The target is an anti-sigma factor antagonist from Eubacteriales.

Target sequence: MQITHESYEDRLVLHYCGELDHHAARQAMDYAENLAVLYPSVRFMLDLSGLTFMDSSGLAVVLNLYRILQRSGRTMAVYGCPKQPLRVFQAAGIPKIIPFEEEVTC

Starting nanobody, numbered sequentially along the chain: DVQLVESGGGLVQPGGSLRLSCAASGFISSLDVMGWFRQAPGKEREFIGAIILSDGNTFYAVSVKGRFTISRDNSKNTLYLQMNSLRPEDTAVYYCAAPTKTFTVNQRSSIYWGQGTLVTVSS

Folding the sequences together gives this model.
């Protein structure tokens, strides 16, 4: 499980690669929270196109990050979500809460 | 790896000023942002401010806005925290920090921390 961040003037793009599961969830959340603190004025774009697997722990990571950003008036959207993770999000109704988009547009 | 070393802490009277330095060395091209944090005894670590390395934009916590200024010297890879109008509640260990651009789970820390420098504001 690997996360890369790219900083732009108005946004931060997070690229997730690998399996976002109970083994990775806490450390993945900690990394994203630190970025939310250090980049306080930008919107977040989560590129999930590199995920090969996700479970309910991974869902919680994404939802908790959204909630943290929302408290400070910032937005977040998910991009490029693969089929298996998308089924997990859909089963929990997450696309009704967080915007899901087809591709990250630079 | 990246190494961060803070310096410039010390004892200062209320209303005084102090300038902290954070020297960055190692694989510094992997950094996109640097920030300052502080931790008072018995309290949680508190965000102070950050600078975006690509454009120099700075951001500050409400508790220090207008009193503290972050700057950097690009030629020396050094981050500064200028602290003015210091108050007893500013007493803390001050840390600089930088997240890695790429984080791999179960690898080393997701964020580099310095060892800290103590600032004491007291009469």
């Amino acid at each position: 499980m690997q996360i890369t961040h790219e900083s732009y003037e108005d946004r931060l793009v997070l690229h997730y690669c690998g399996e976002l599961d109970h083994h990775a969830a806490r450390q993945a959340m900690d990394y994203a929270e630190n970025l939310a603190v250090l980049y306080p004025s930008v919107r977040f774009m989560l590129d999930l196109s590199g995920l090969t697997f996700m479970d309910s722990s991974g869902l919680a990571v994404v939802l908790n990050l959204y909630r943290i950003l929302q408290r400070s008036g910032r937005t977040m959207a998910v991009y490029g979500c693969p089929k298996q993770p998308l089924r997990v999000f859909q089963a929990a109704g997450i696309p009704k809460i967080i915007p899901f988009e087809e591709e990250v547009t630079c | 790896d990246v190494q961060l070393v803070e310096s410039g802490g010390g004892l200062v009277q209320p209303g005084g000023s102090l300038r902290l330095s954070c020297a960055a060395s190692g694989f510094i091209s992997s950094l996109d942002v640097m920030g300052w944090f502080r931790q008072a005894p018995g309290k949680e670590r508190e965000f102070i401010g950050a600078i975006i390395l690509s454009d120099g934009n700075t951001f500050y916590a409400v508790s220090v806005k207008g009193r503290f200024t972050i700057s950097r010297d690009n030629s020396k890879n050094t981050l500064y925290l200028q602290m003015n109008s210091l108050r007893p509640e500013d007493t803390a260990v001050y840390y600089c920090a930088a997240p890695t651009k790429t984080f791999t789970v179960n690898q080393r820390s997701s964020i580099y921390w310095g060892q800290g420098t103590l600032v004491t504001v007291s009469s």

All structures and outcomes here are computed predictions, not laboratory measurements.

Round 1 edits the binder with D32->T, A50->W, K101->R and F103->Q. Beforehand, D32 and K101 hydrogen-bond to target H5, A50 grazes target L38, and F103 rests against target Q27 and Y31. Under these edits, the predicted interface becomes far weaker. No reliable pose emerges, so the cause is unclear.

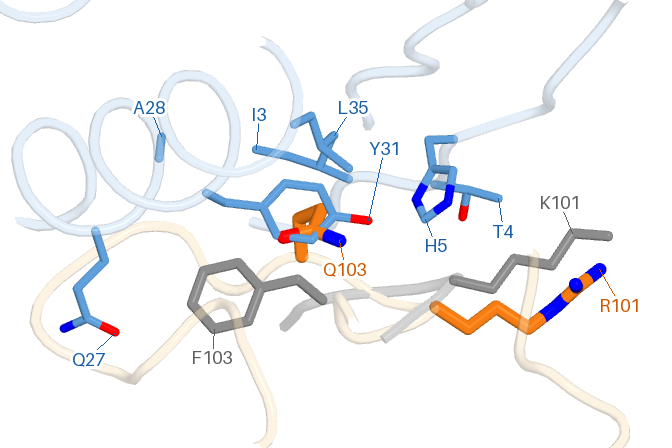
F103->Q and K101->R are overlaid on the earlier pose near target H5, Q27 and Y31, with old side chains gray, new ones orange and target residues blue. The close-ups each come from a single predicted structure, whose polar contacts are dashed; the text counts only contacts that most of the models share.

Round 2 tries T100->D, F103->Y and I111->F. The T100 backbone bonds to target H5 and Y31, F103 meets target Q27 and Y31, and I111 touches target N34. This binder is predicted to perform like the running best, still the starting design. Y103 adds a hydrogen bond to target Q27 and F111 reaches target L38, but lost bonds to target H5 and Q2 may offset those gains.

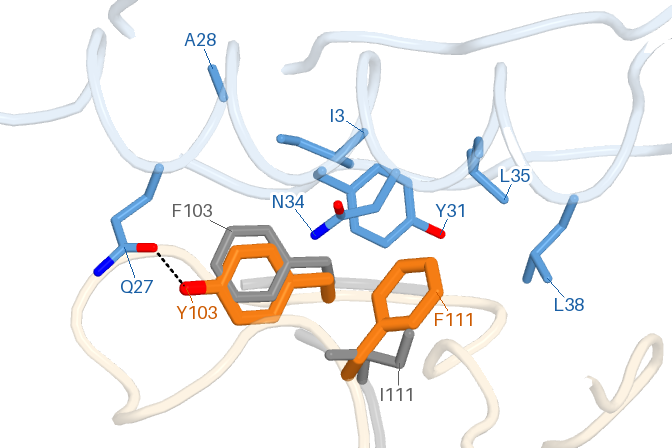
F103->Y and I111->F sit beside target Q27, Y31, N34 and L38.

Round 3 makes A50->T and T102->E. A50 hardly reaches target L38, while T102 touches target Q2 and bonds to target T4. With these edits, predicted binding goes up, and both carry forward. T50 bonds to the backbone of target L38 and nestles against target L38 and P40, plausibly filling space that alanine leaves empty. E102 bonds to target Q2.

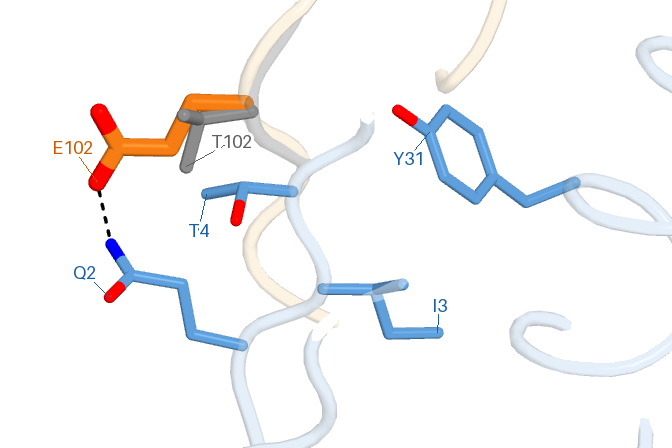
T102->E appears with target Q2 and T4.

Round 4 combines D32->S, E102->T, F103->Y and I111->F. The outgoing residues contact target H5 and Y39, Q2 and T4, Q27 and Y31, and N34, respectively. When these edits enter the running best, modelled binding improves, and all four are kept. S32 retains both hydrogen bonds, T102 bonds to target T4, Y103 bonds to target Q27, and F111 reaches target L38. Covering that leucine with a ring may help, though no edit is isolated.

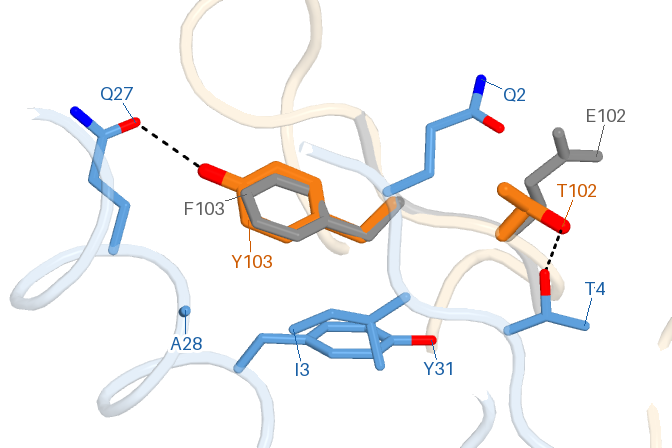
F103->Y and E102->T face target Q2, T4, Q27 and Y31.

Round 5 introduces T104->P and V105->M. T104 bonds to target Q2, and V105 lies among target M1, A24 and Q27. The computed interface becomes much weaker. M105 reaches target I3 and A28, but P104 only brushes the target. Proline's missing hydroxyl or methionine's length may unsettle this stretch of CDR3.

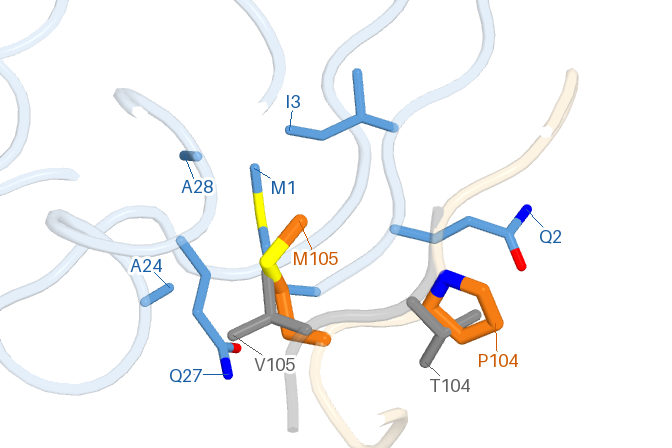
V105->M and T104->P lie near target M1, Q2 and Q27.

Round 6 tests P99->I, T100->P, Y103->F and F111->L. P99 touches target H5, L35 and L38, T100 and Y103 contact target Y31, and F111 covers target N34 and L38. The variant is expected to match the running best, which stays. I99 and P100 both lean on target Y31, while L111 loses target L38, so gains and losses may cancel.

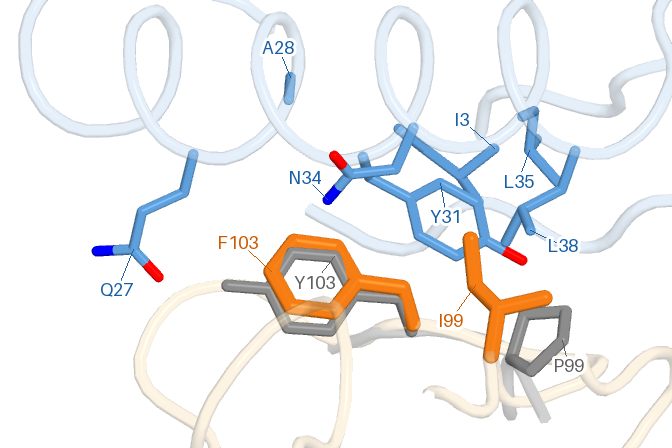
Y103->F and P99->I adjoin target Q27, Y31, L35 and L38.

Round 7 makes V33->S, T50->A, K101->P and N106->D. V33 and T50 touch target L38, K101 lies along target T4 and H5, and N106 bonds to target Q27. Predicted binding goes down sharply. D106 gains a bond to target H23, but S33 and A50 largely release target L38, and P101 keeps only its backbone pairing with target H5. Lost packing is a likely cause.

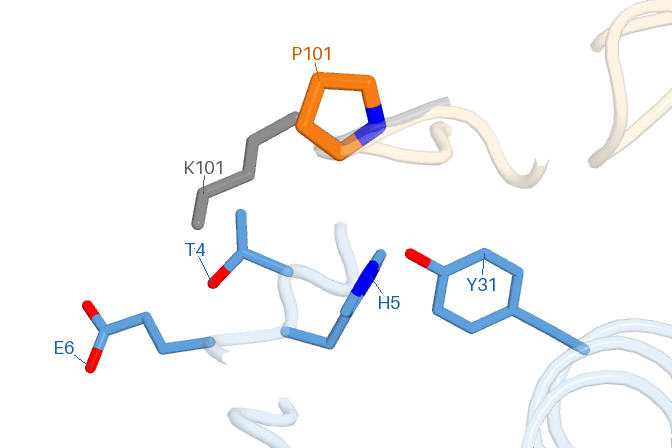
K101->P is shown with target T4, H5 and Y31.

Round 8 tries P99->I, T100->D, T102->V and V105->G. P99 and T100 contact target H5, T102 bonds to target T4, and V105 meets target M1, A24 and Q27. Once these are introduced, modelled binding declines steeply, leaving no dependable pose. I99 and D100 appear in earlier neutral variants, so suspicion leans toward the lost hydroxyl at binder position 102 or the flexible glycine.

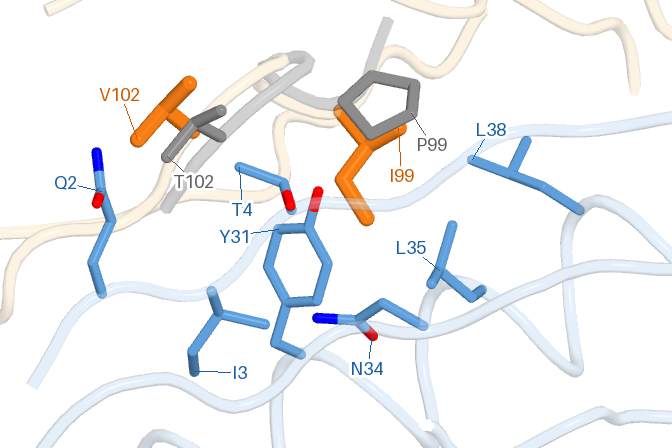
P99->I and T102->V appear beside target Q2, T4, L35 and L38.

Round 9 brings L31->I, T50->A, N57->R and V105->I. L31 and N57 have no lasting target contact, T50 bonds to target L38, and V105 touches target M1, A24 and Q27. The predicted interface becomes weaker. R57 bonds to the backbone of target E9 and I105 reaches target A28, but A50 cannot make threonine's hydrogen bond, which may matter more.

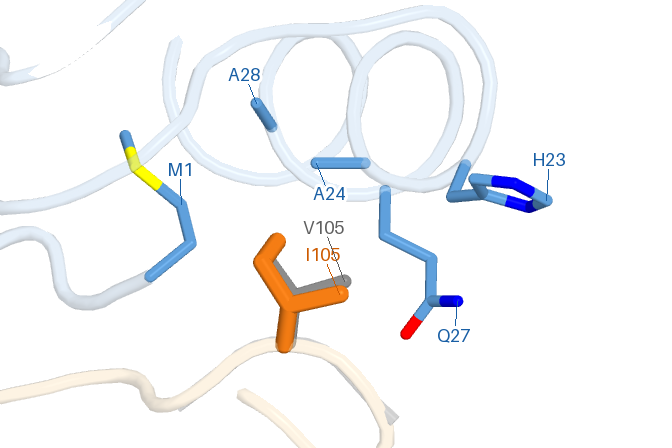
V105->I sits among target M1, A24, Q27 and A28.

Round 10 combines V33->L, F59->W, K101->Y and Y103->L. The old side chains rest on target L38 and Y39, P40 and S41, T4 and H5, and Q27 and Y31, respectively. This binder is predicted to fall far short of the running best. Its placement is uncertain, so crowding or loss of the ring at binder position 103 remain guesses.

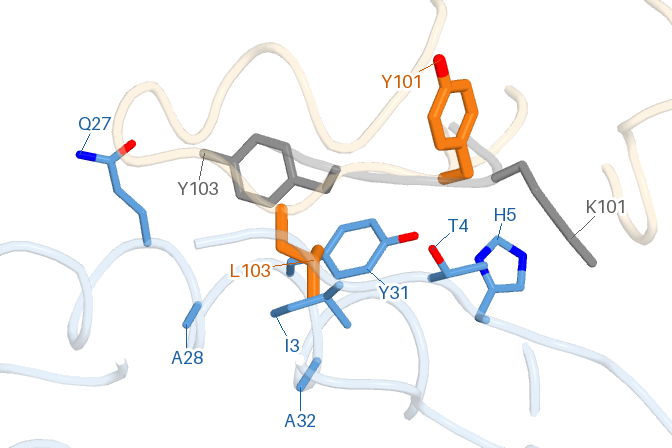
Y103->L and K101->Y are overlaid on the earlier pose near target H5, Q27 and Y31.

Round 11 makes S32->E, I52->V and Y103->R. S32 bonds to target H5 and Y39, I52 touches target Y39, and Y103 lies against target Q27 and Y31. Expected binding drops heavily, and no trustworthy pose results. Long, charged side chains may fit poorly where a short polar group and a flat ring sit.

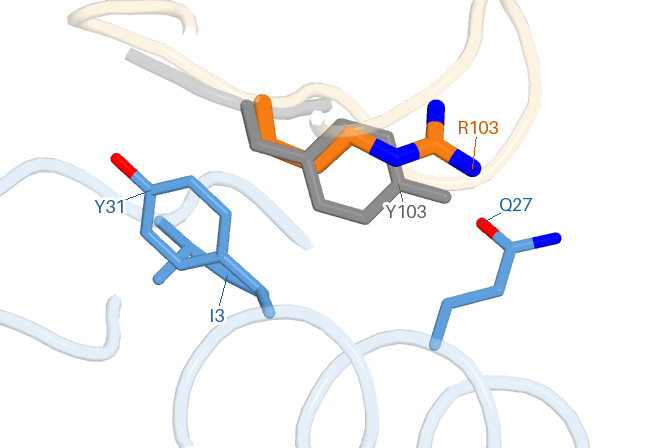
Y103->R appears with target I3, Q27 and Y31.

Round 12 tests D55->N, T100->D, T102->E and V105->T. D55 has no stable partner, T100 bonds to target H5 and Y31, T102 meets target Q2 and T4, and V105 touches target M1 and A24. With these in the running best, computed binding declines. T105 adds a bond to target M1, but D100 loses target H5 and E102 loses target Q2, suggesting a looser hold on the target's strand.

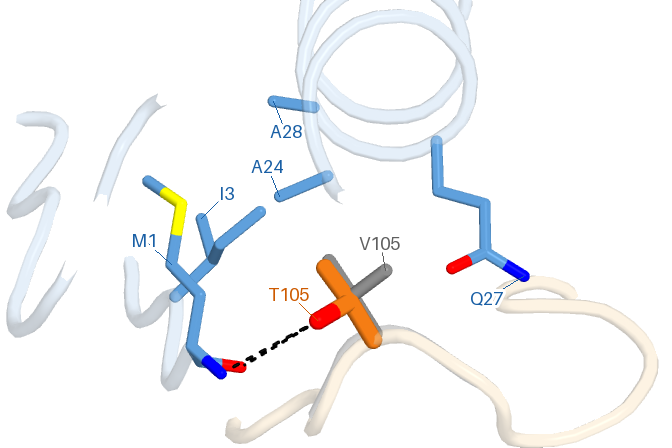
V105->T faces target M1, A24 and Q27.

Round 13 pairs K101->W with V105->Y. K101 and V105 pair backbone to backbone with target H5 and M1, respectively. The modelled interface becomes far weaker, with no well-defined pose. Bulky rings may prevent the backbones from approaching closely.

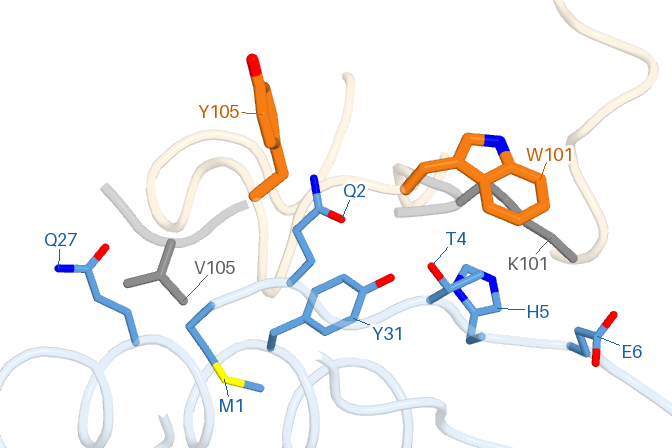
K101->W and V105->Y are overlaid on the earlier pose near target M1, H5 and Q27.

Round 14 tries V33->W and S110->F. V33 touches target L38 and Y39, and S110 touches target Y31. The variant is predicted to underperform the running best by a wide margin. No convincing pose shows why, though both sites may lack room for a ring.

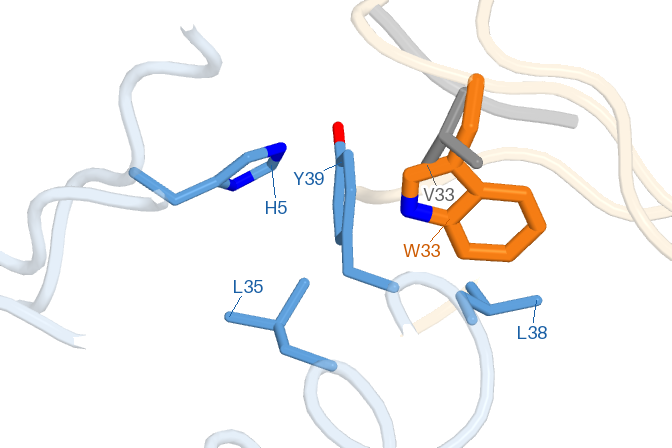
V33->W is overlaid on the earlier pose near target L38 and Y39.

Round 15 makes S32->D, T100->P and Y103->F. S32 bonds to target H5 and Y39, the T100 backbone to target H5 and Y31, and Y103 to target Q27. Predicted binding goes up, and this becomes the running best. P100 keeps its backbone bonds and presses against target Y31, which F103 still touches and F111 now reaches. D32 bonds to and rests on target H5. Proline may steady the loop, although the credit cannot be divided.

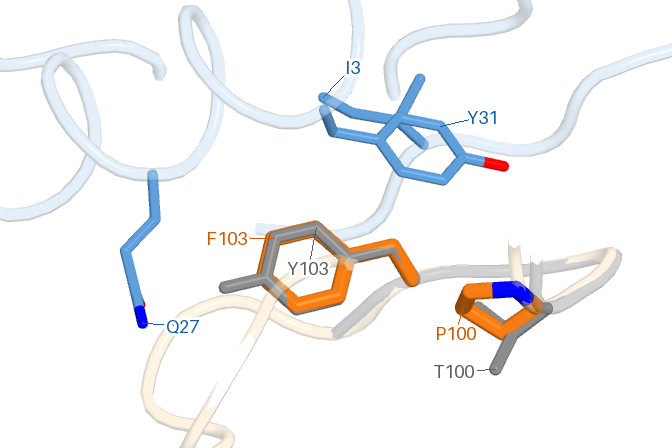
Y103->F and T100->P adjoin target I3, Q27 and Y31.

Round 16 introduces V33->I, P99->I, V105->T and F111->L. V33, P99 and F111 all touch target L38, while V105 meets target M1, A24 and Q27. Modelled binding declines greatly. I99 gains target Y31 and N34, and T105 adds a bond to target M1, but I33 shifts to target H5 and L111 retains only target N34. Thinner hydrophobic cover of the helix probably contributes.

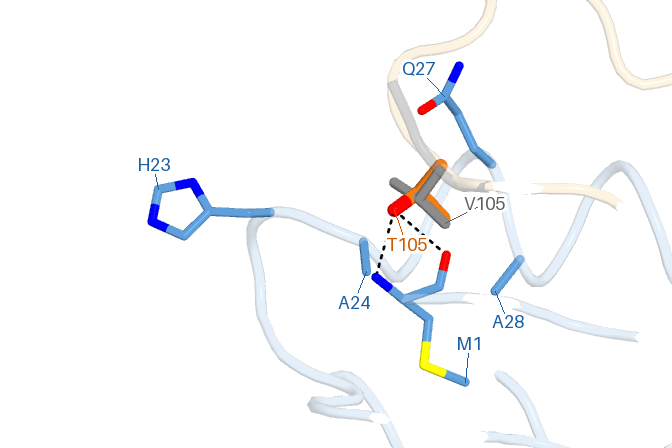
V105->T lies beside target M1, A24 and Q27.

Round 17 combines V33->I, T102->P, T104->S and F111->Y. V33 touches target L38 and Y39, the threonines bond to target T4 and Q2, and F111 spans target Y31, N34, L35 and L38. The predicted interface becomes far weaker. Without a reliable pose the reason stays open, though proline may distort the paired strand.

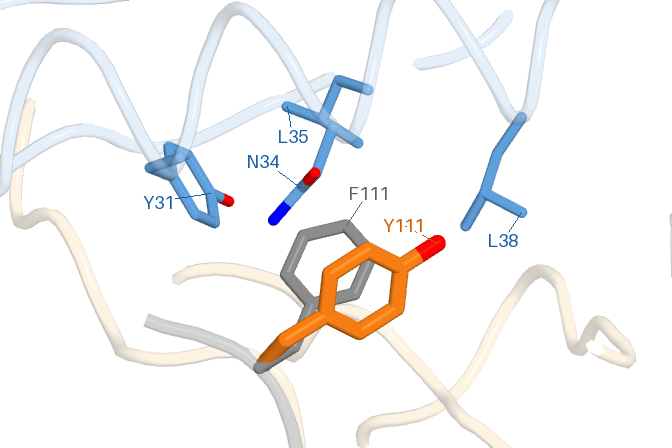
F111->Y is overlaid on the earlier pose near target Y31, N34, L35 and L38.

The overall best is the round 15 design, which differs from the start by A50->T, T100->P and I111->F and is predicted to bind far better.

Final sequence: DVQLVESGGGLVQPGGSLRLSCAASGFISSLDVMGWFRQAPGKEREFIGTIILSDGNTFYAVSVKGRFTISRDNSKNTLYLQMNSLRPEDTAVYYCAAPPKTFTVNQRSSFYWGQGTLVTVSS

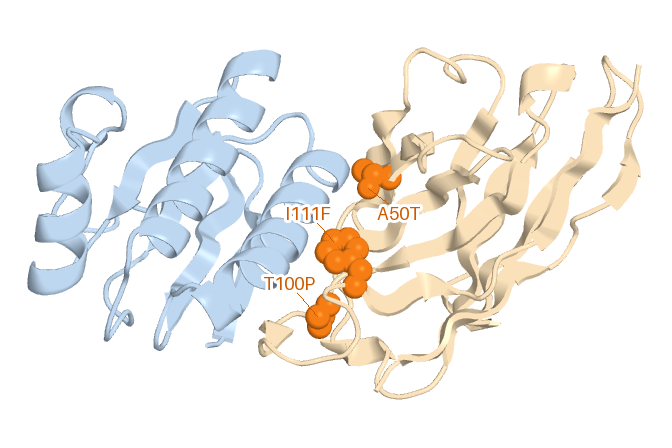
The whole final complex shows the target in pale blue, the binder in pale orange, and side chains that differ from the start as orange spheres.

The predictions favor a binder that grips two features of this target. The first is the N-terminal stretch, where binder K101, F103 and V105 pair their backbones with target H5, I3 and M1. Here the favored binder has proline at 100, lysine at 101, phenylalanine or tyrosine at 103 and compact valine at 105. Threonines at 102 and 104 supply hydrogen bonds, as does a short aspartate or serine at 32.

The second is the helical face around target Y31 and L38, with neighboring Y39 and P40. The predictions favor hydrophobic cover from binder V33, F37, F47, I52, F59, P99 and F111, plus a small hydrogen-bond donor, threonine, at 50.

They disfavor bulky rings at binder positions 33, 101 and 105, a nonaromatic residue at 103, proline at 101, 102 or 104, and even modest replacements of V33 or V105. Because every round changes several residues, these preferences are inferred from combinations.